The target was the ATP synthase F1 complex delta/epsilon subunit N-terminal domain-containing protein from a Patescibacteria bacterium.

Target sequence: MCKSIEDYFSFDMSDVKKQNIMLVIRKREKVLFDGEVKSFTSSNARGTFDVLYEHANFISIINKNCVIRKLDGGVSEIKIEEGIVRVHENKVTVYLGIMG

Starting binder, the first reference: QKSSLEKAEEEVIRILSIMLNFVDSEEELFDFVDTFQEILGVKVEIDKEAFKEVKNTKNDATDVKKIFSDESIESLVEKSGFLIIPQ

The two are predicted to dock like this:
């Protein structure tokens, strides 16, 4: 009887399935969303863009909406006029302005 | 040519102005600045006293230039075409 199952047990590599991003969407004094998600989608001057695990770091003005793809497959949408996204090492922070 | 440079500067100032509306403290300001410095590989100099004054007024292009040195804005403009402002 072989015990290779336990070696194949890179099961403790449970982190492999954690190819998620941390997303925070906030206004000046209110957090609208905070949690792990599968992806974040928004729009900028070049068009629609998606942020997934290991996306390159960048900062951009965003508009139209924020679309959140949750871990359970659910999708949420927040309509926006203008904001800033910051993507840094699998953390996505979105700042939504009232005047924007 | 000059027109393109002026447009890039306007976009950088606009991004900084929007950012200033969201930060309430020097700590939050420095967190944003650190992100610019890390992503773009530039040094950004900040006038803390000017920042305090701006938080009592609305942000605009002149307020941004009070907080960020001309050299910092120029450095951001030089690098902005690759990372900050969509092509």
């Amino acid at each position: 009887m072989c015990k290779s199952i336990e070696d194949y047990f890179s099961f403790d590599m449970s982190d492999v399935k954690k190819q998620n991003i941390m997303l925070v969407i906030r206004k000046r004094e209110k957090v609208l969303f905070d949690g792990e998600v599968k992806s974040f989608t928004s729009s900028n001057a070049r068009g629609t863009f998606d942020v997934l695990y290991e996306h390159a770091n960048f900062i951009s003005i965003i508009n139209k909406n924020c679309v959140i793809r949750k871990l359970d497959g659910g999708v949420s949408e927040i309509k926006i006029e203008e904001g800033i996204v910051r993507v840094h090492e699998n953390k996505v922070t979105v700042y939504l302005g009232i005047m924007g | 040519q000059k027109s393109s440079l002026e447009k890039a500067e306007e976009e950088v100032i606009r991004i900084l102005s929007i950012m200033l509306n969201f930060v309430d403290s020097e700590e939050e300001l420095f967190d944003f600045v650190d992100t610019f410095q890390e992503i773009l590989g530039v040094k950004v100099e900040i006038d803390k006293e000017a920042f305090k004054e701006v938080k009592n007024t609305k942000n605009d292009a002149t307020d941004v230039k009070k907080i960020f040195s001309d050299e910092s804005i120029e450095s951001l403009v030089e690098k902005s075409g690759f990372l900050i402002i969509p092509q």

All structures and binding outcomes described here were computed from models, and none has been tested at the bench.

### Mutant 1: Phe22Ala/Thr35Ser/Lys55Val/Ile84Asn

Phe22, on the binder's first helix, lay across the target's Lys27, Arg28, Tyr95, Leu96 and Gly97. Thr35, on the second helix, hydrogen-bonded to the target's Arg86. Lys55, on the third, sat near the target's Arg28, like charge facing like. Ile84, in the C-terminal loop, came only marginally close to Ile59 and Ser60.

Predicted affinity rose, and this mutant became the reference. Ala22 kept only Tyr95 from the old aromatic contact, Ser35 retained the bond to Arg86, Val55 touched nothing, and Asn84 hydrogen-bonded to Ser60. Relief of the repulsion between Lys55 and Arg28 may have contributed, but the four substitutions were not separated.

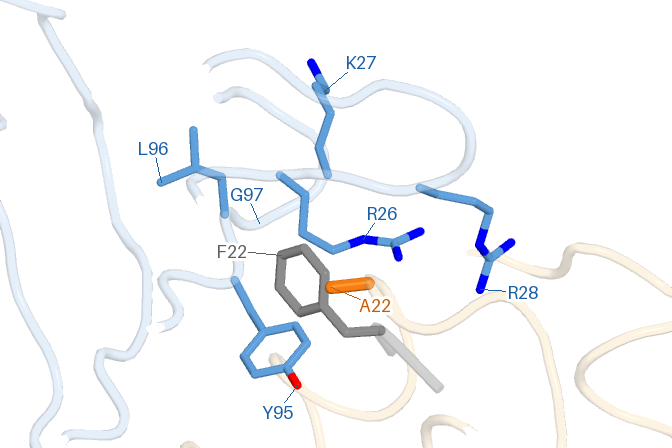
Close-up of Phe22Ala, with the old side chain in gray, the new one in orange and the target's Arg26, Lys27, Arg28, Tyr95, Leu96 and Gly97 in blue. These views use one predicted model apiece and draw its polar contacts as dashes; a bond that most other predictions lack is treated as absent in the text.

### Mutant 2: Asp31Glu/Gln87Tyr

Asp31, on the second helix, formed a salt bridge with the target's Arg86, and its backbone hydrogen-bonded to the same residue. Gln87, at the C-terminus, made a backbone hydrogen bond to the target's His55 and leaned on Ala56.

The model gave this mutant about the same predicted affinity, so the reference was unchanged. Glu31 paired with the target's Lys91 instead of Arg86, while Tyr87 rested against His55. The acid at position 31 still met a positive partner, which may be why the longer side chain was tolerated.

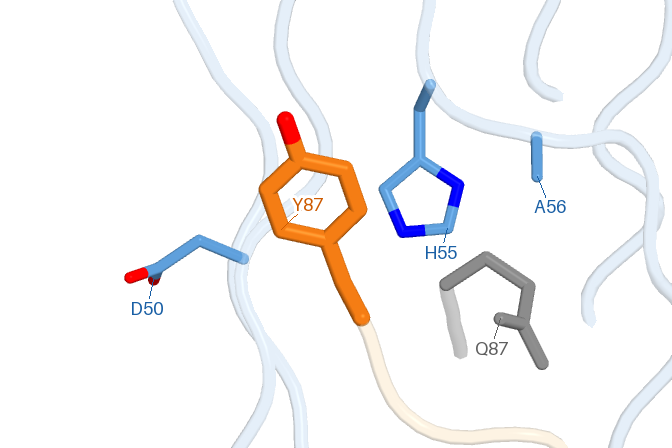
Close-up of Gln87Tyr with the target's Asp50, His55 and Ala56.

### Mutant 3: Met19Leu/Ile85Pro

Met19, on the first helix, was at the edge of reach of the target's Ile84. Ile85, in the C-terminal loop, lay against the target's Arg46.

This mutant was predicted to strengthen binding and became the new reference. Leu19 settled on Tyr95, and Pro85 moved from Arg46 to Phe58. Elsewhere, the binder's Arg14 exchanged a contact with Ile61 for one with Glu82. A plausible reason is that both new side chains, being hydrophobic, were better matched to aromatic neighbors, though the pair was tested only together.

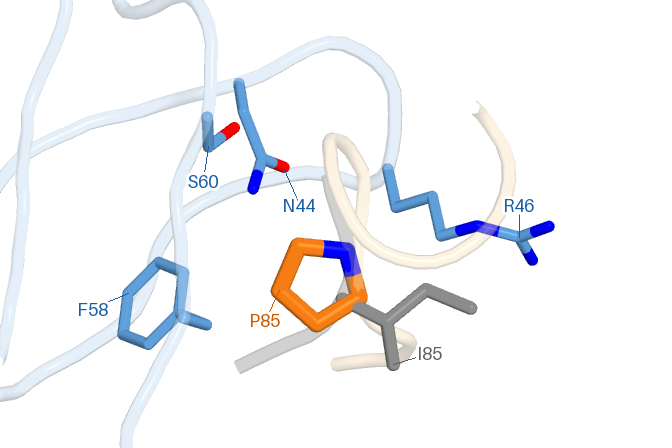
Close-up of Ile85Pro with the target's Asn44, Arg46, Phe58 and Ser60.

### Mutant 4: Asn59Asp/Phe82Arg

Asn59, in the loop after the third helix, was only marginally within reach of the target's Arg28. Phe82, on the fifth helix, was similarly distant from Ile59.

By the model, this mutant was more likely to bind than the reference, and it took over that role. Neither new side chain gained a firm contact: Asp59 stayed at the fringe of Arg28 and Arg82 at the fringe of Ile59. On the first helix, Ile15 gained Glu82, and Ile18 gained Tyr95 and Leu96, while backbone hydrogen bonds from Leu20 and Asn21 to Arg28 were lost. The contacts at the substituted positions do not explain the gain.

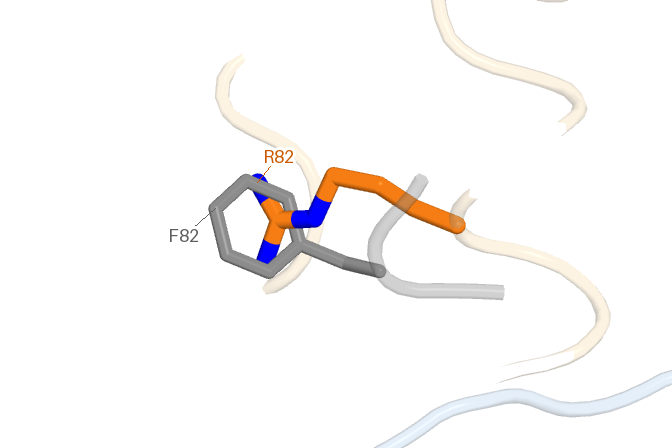
Close-up of Phe82Arg, with no target residue near enough to be drawn.

### Mutant 5: Glu11Phe/Leu19Phe/Asp24Leu/Pro86Ser

Two positions lay on the first helix: Glu11, against the target's Ile61, and Leu19, against Tyr95. Asp24, in the loop that follows, formed a salt bridge with the target's Arg26. Pro86, near the C-terminus, just reached Arg46.

Predicted affinity fell sharply, and the reference stayed in place. Phe11 and Phe19 kept their predecessors' contacts, Ser86 lost its own, and Leu24 lay against Arg28. One likely problem was the placement of a greasy leucine among positively charged target residues, but the four substitutions cannot be ranked.

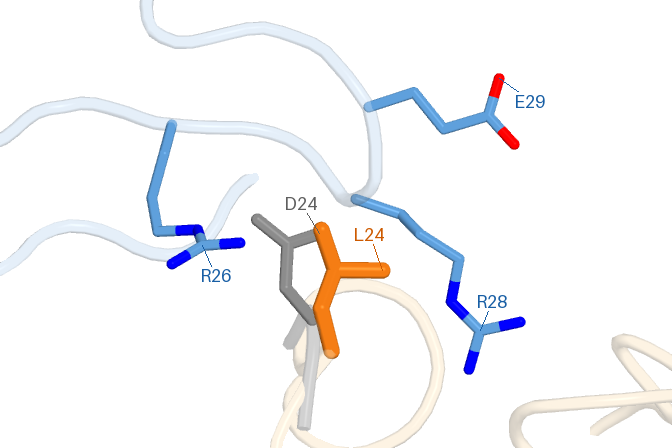
Close-up of Asp24Leu with the target's Arg26, Arg28 and Glu29.

### Mutant 6: Val23Ile/Leu83Ile

Val23, at the end of the first helix, rested on the target's Tyr95. Leu83, at the end of the fifth, sat against Ile59 and Ile61, and its backbone hydrogen-bonded to Ser60 and Ile61.

The pair was predicted to weaken binding, and the reference was retained. Ile23 still met Tyr95, but Ile83 was left with only marginal proximity to Ile59 and Ser60, without the backbone hydrogen bonds. Leucine and isoleucine are equally greasy, so the difference in side-chain shape probably mattered at position 83.

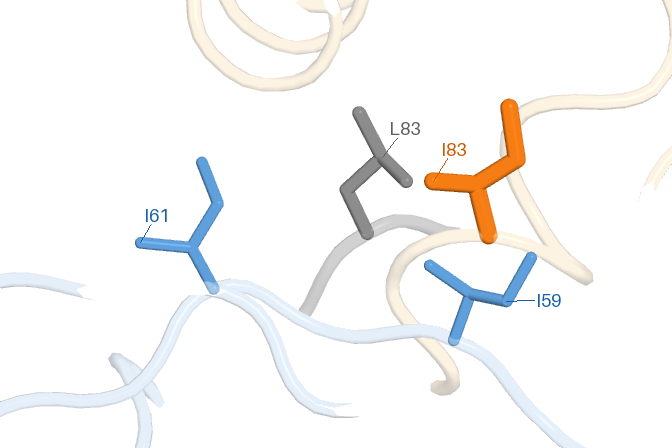
Close-up of Leu83Ile with the target's Ile59 and Ile61.

### Mutant 7: Phe82/Ile83 (Arg82Phe/Leu83Ile)

Arg82 had no firm contact, lying only near the target's Ile59. Its neighbor Leu83 held Ile59 and Ile61 and made backbone hydrogen bonds to Ser60 and Ile61.

This mutant was less likely to bind, by the model, and was not carried forward. Neither Phe82 nor Ile83 kept a lasting contact with the target. On the first helix, Leu19 and Ile18 shifted toward Ile84. The loss of Leu83's anchoring offers the simplest explanation, although the return of phenylalanine at position 82 may also have counted.

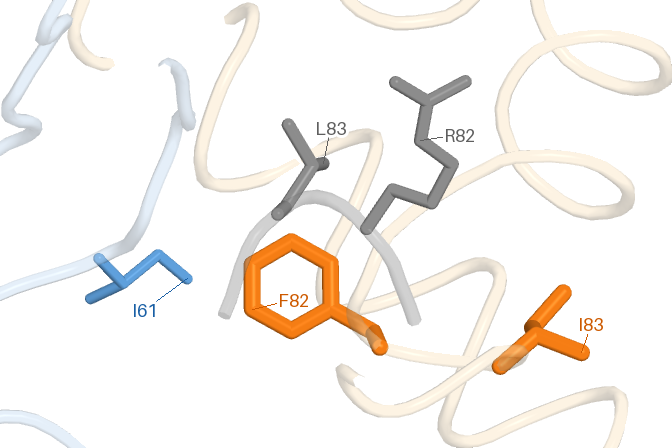
Close-up of Leu83Ile and Arg82Phe, with the old binder laid onto the new pose and the target's Ile61 shown.

### Mutant 8: Asp31Gln/Thr57Gln/Leu83Ile/Gln87Leu

Asp31 again supplied the salt bridge and backbone hydrogen bond to the target's Arg86. Thr57, in a loop, touched nothing on the target. Leu83 held Ile59 and Ile61, and Gln87 lay along Thr48 and Phe49.

A large drop in predicted affinity followed, leaving the reference as it was. Gln31 kept the backbone hydrogen bond but not the salt bridge, Gln57 remained without a contact, Ile83 held only Ile59, and Leu87 moved to Arg46. Loss of the negative charge opposite Arg86 is a likely contributor, alongside the change at position 83.

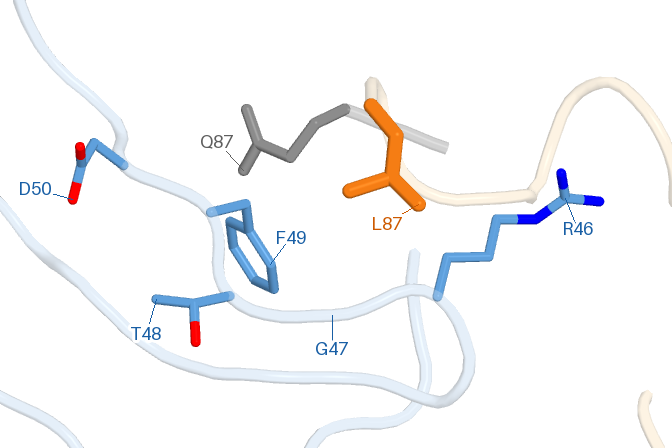
Close-up of Gln87Leu with the target's Arg46, Gly47, Thr48, Phe49 and Asp50.

### Mutant 9: Asp24Ser/Lys58Thr/Asp59Ala/Ser75Glu

Asp24 carried the salt bridge to the target's Arg26. Lys58 and Asp59, side by side in a loop, were both at the margin of the target's Arg28. Ser75, on the fifth helix, faced away from the interface.

Predicted affinity was essentially unchanged, and the reference was kept. Ser24 was only loosely near Arg26 and Arg28, Thr58 found Ile98, and Ala59 and Glu75 touched nothing. Serine is small and polar, which may let it sit near the arginines without much penalty even though the salt bridge was gone.

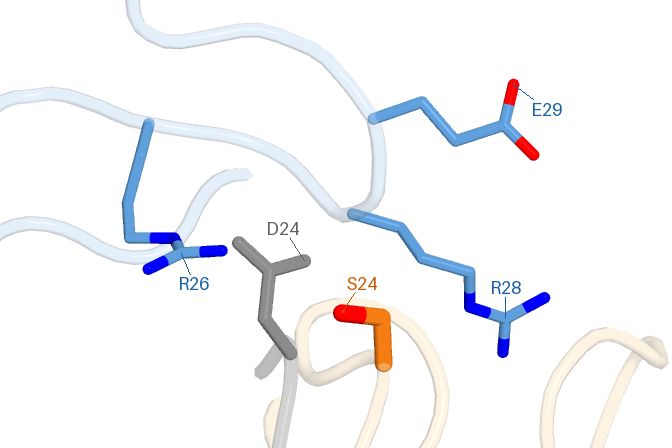
Close-up of Asp24Ser with the target's Arg26, Arg28 and Glu29.

### Mutant 10: Asp47Leu/Asp60Thr

Both aspartates lay in binder loops, and neither contacted the target.

The substitutions were nevertheless predicted to weaken binding greatly, so the reference remained. Leu47 and Thr60 made no contacts either, but the binder's modeled position on the target shifted. Arg14 and Ile15 lost Glu82, and Ile18 exchanged Tyr95 for Ile84. Contacts at the two positions offer no explanation for so large a fall.

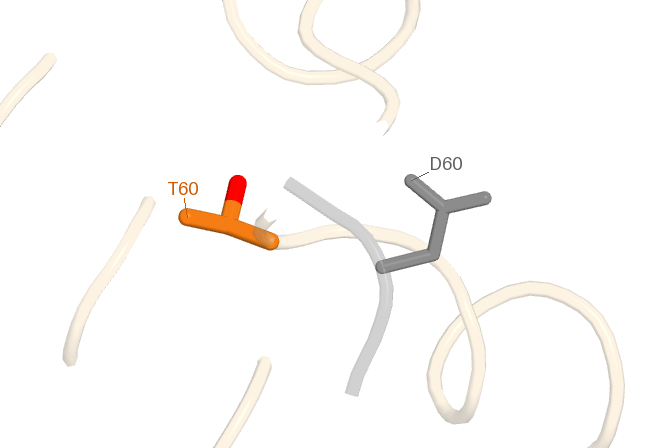
Close-up of Asp60Thr, with no target residue near enough to be drawn.

### Mutant 11: Val23Ile/Glu38Asp

Val23 rested on the target's Tyr95. Glu38, on the second helix, was just within range of the target's His88.

This combination came out less likely to bind, by the model, and the reference held. Ile23 remained on Tyr95, and Asp38 actually gained a hydrogen bond to His88. The local contacts therefore do not account for the decline.

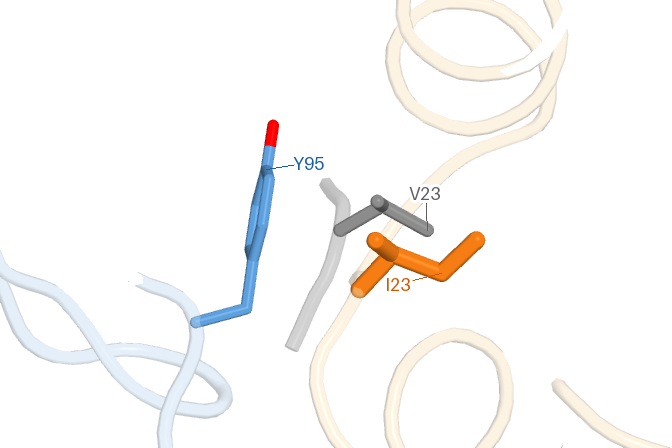
Close-up of Val23Ile with the target's Tyr95.

### Mutant 12: Asp24Ser/Asp59Ala

This pair also occurred in Mutant 9, here without the changes at positions 58 and 75. Asp24 bridged to the target's Arg26, and Asp59 lay at the edge of Arg28.

The model saw no meaningful change in predicted affinity, and the reference stood. Ser24 lay against Arg28, and Ala59 made no contact. As before, a small polar residue at position 24 appeared to be an acceptable substitute for the acid.

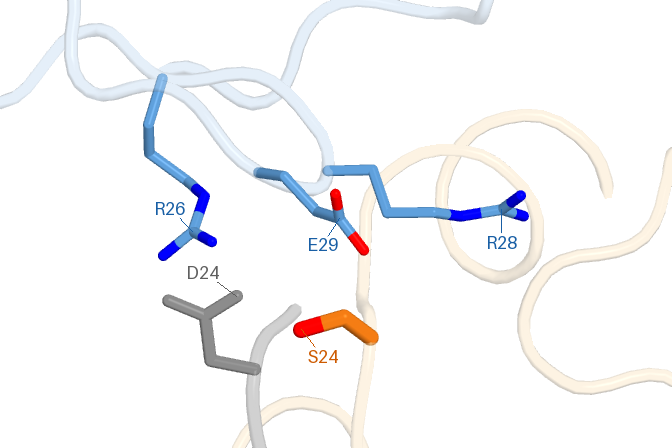
Close-up of Asp24Ser with the target's Arg26, Arg28 and Glu29.

### Mutant 13: Asp24Ser/Leu83Ile

Asp24 formed its salt bridge with the target's Arg26, and Leu83 held Ile59 and Ile61 with backbone hydrogen bonds to Ser60 and Ile61.

Binding was predicted to weaken, and the substitutions were not adopted. Ser24 hovered near Arg26 and Arg28, while Ile83 touched Ser60 but no longer Ile59 or Ile61. Because Asp24Ser had been nearly neutral alongside Asp59Ala, suspicion falls on the altered side-chain shape at position 83.

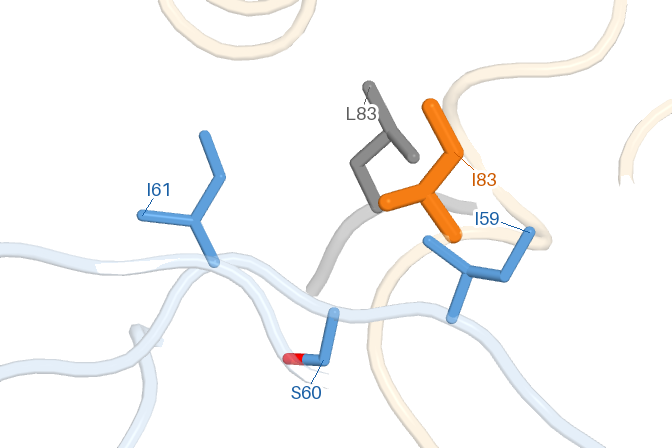
Close-up of Leu83Ile with the target's Ile59, Ser60 and Ile61.

### Mutant 14: Phe36Leu/Glu49Lys

Phe36, on the second helix, lay against the target's Ile59 and Ile84. Glu49, on the third helix, did not touch the target.

Predicted affinity fell, so the reference was unchanged. Leu36 kept Ile59 but lost Ile84, and Lys49 made no contact. Leucine's smaller bulk probably covered less of this greasy patch, though an effect of the charge reversal at position 49 cannot be excluded.

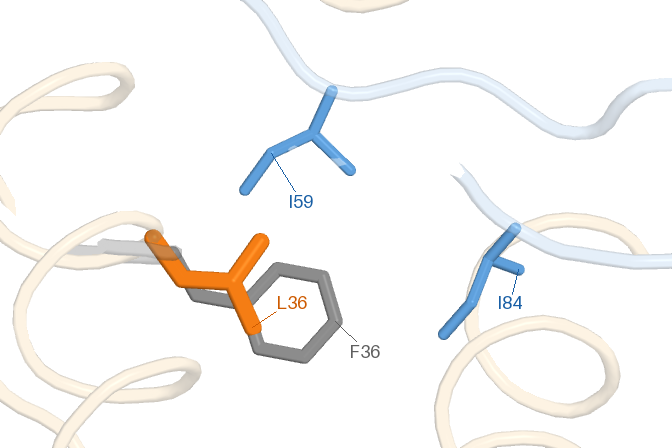
Close-up of Phe36Leu with the target's Ile59 and Ile84.

### Mutant 15: Glu11Asp/Ile18Val/Glu28Tyr/Asp31Tyr

On the first helix, Glu11 lay against the target's Ile61, and Ile18 spanned Glu82, Tyr95, Leu96 and Gly97. On the second, Glu28 hydrogen-bonded to Tyr95, and Asp31 bridged to Arg86.

The model predicted much weaker binding, and the reference was retained. Asp11 lost its contact, Val18 sat on Glu82, Gly83 and Ile84, and Tyr28 hydrogen-bonded to Arg26. Tyr31 hydrogen-bonded to Arg86 but could not supply the lost negative charge, a probable part of the cost.

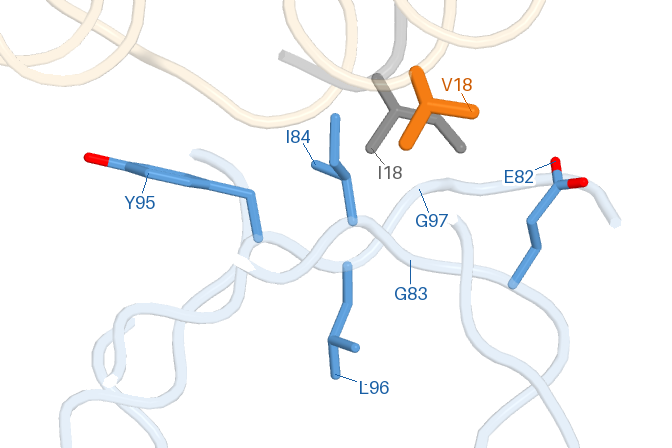
Close-up of Ile18Val with the target's Glu82, Gly83, Ile84, Tyr95, Leu96 and Gly97.

### Mutant 16: Val23Ile/Asp24Ser

These neighbors lay where the first helix gives way to a loop: Val23 on the target's Tyr95, and Asp24 in its salt bridge with Arg26.

The pair was predicted to weaken binding, and the reference was not replaced. Ile23 stayed on Tyr95, Ser24 was only marginally near Arg26, and Ala22 lost Lys27. Since Asp24Ser was nearly neutral in two other combinations, the bulkier isoleucine is the likelier source of the loss, although its own contact looked intact.

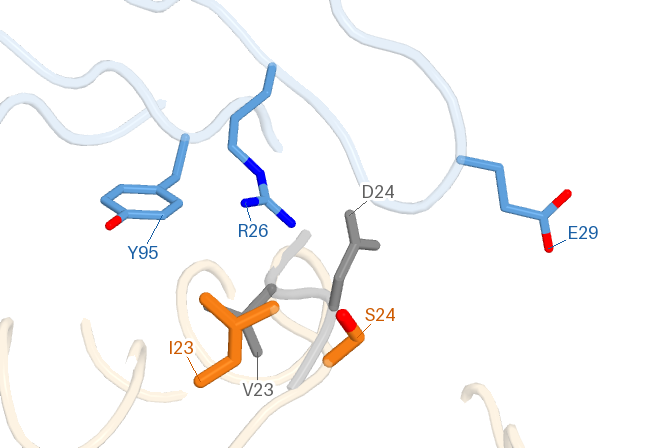
Close-up of Val23Ile and Asp24Ser with the target's Arg26, Glu29 and Tyr95.

### Final reference

The best design overall was Mutant 4, which combined the substitutions of Mutants 1, 3 and 4. Its predicted affinity was far above that of the starting binder.

Final sequence: QKSSLEKAEEEVIRILSILLNAVDSEEELFDFVDSFQEILGVKVEIDKEAFKEVVNTKDDATDVKKIFSDESIESLVEKSGRLNPPQ

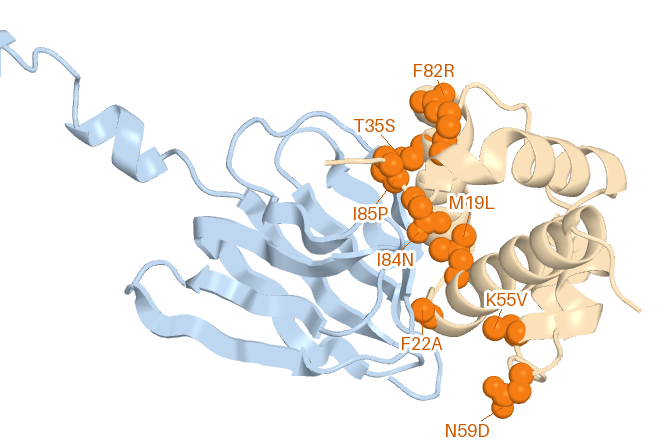
The whole final complex, with the target in pale blue, the binder in pale orange and the side chains that differ from the start as orange spheres.

### What this target favors in a binder

The predictions favor a greasy core facing the target's Ile59, Ile61, Ile84 and Tyr95. Binder positions 15, 18, 19, 36, 39 and 83 supply it, with hydrophobic side chains. Position 36 appears to want the breadth of phenylalanine. Position 83 appears to want leucine: every mutant with isoleucine there was predicted to be worse, though always with another substitution present. The same holds for isoleucine in place of Val23.

Around this core, charge matters. An acid at position 31 suits the target's Arg86. Glutamate was tolerated there, whereas glutamine and tyrosine appeared only in mutants with large predicted losses, always in company. Serine at position 35 retains a hydrogen bond to Arg86, and Arg14 pairs with Glu82. At position 24, near Arg26 and Arg28, aspartate or small, polar serine seems acceptable; leucine appeared only in a much weaker combination.

In the C-terminal loop, asparagine at 84 and proline at 85 belonged to improved combinations, as did alanine at 22 and valine at 55. Their separate contributions remain unknown.

The predictions advise against positive charge close to Arg28, greasy residues among the target's arginines, and the joint replacement of Asp47 and Asp60, even though those two do not touch the target. Finally, movement of Ile18 from Tyr95 toward Ile84 accompanied both neutral and weakened mutants, so that shift alone is a poor guide to the outcome.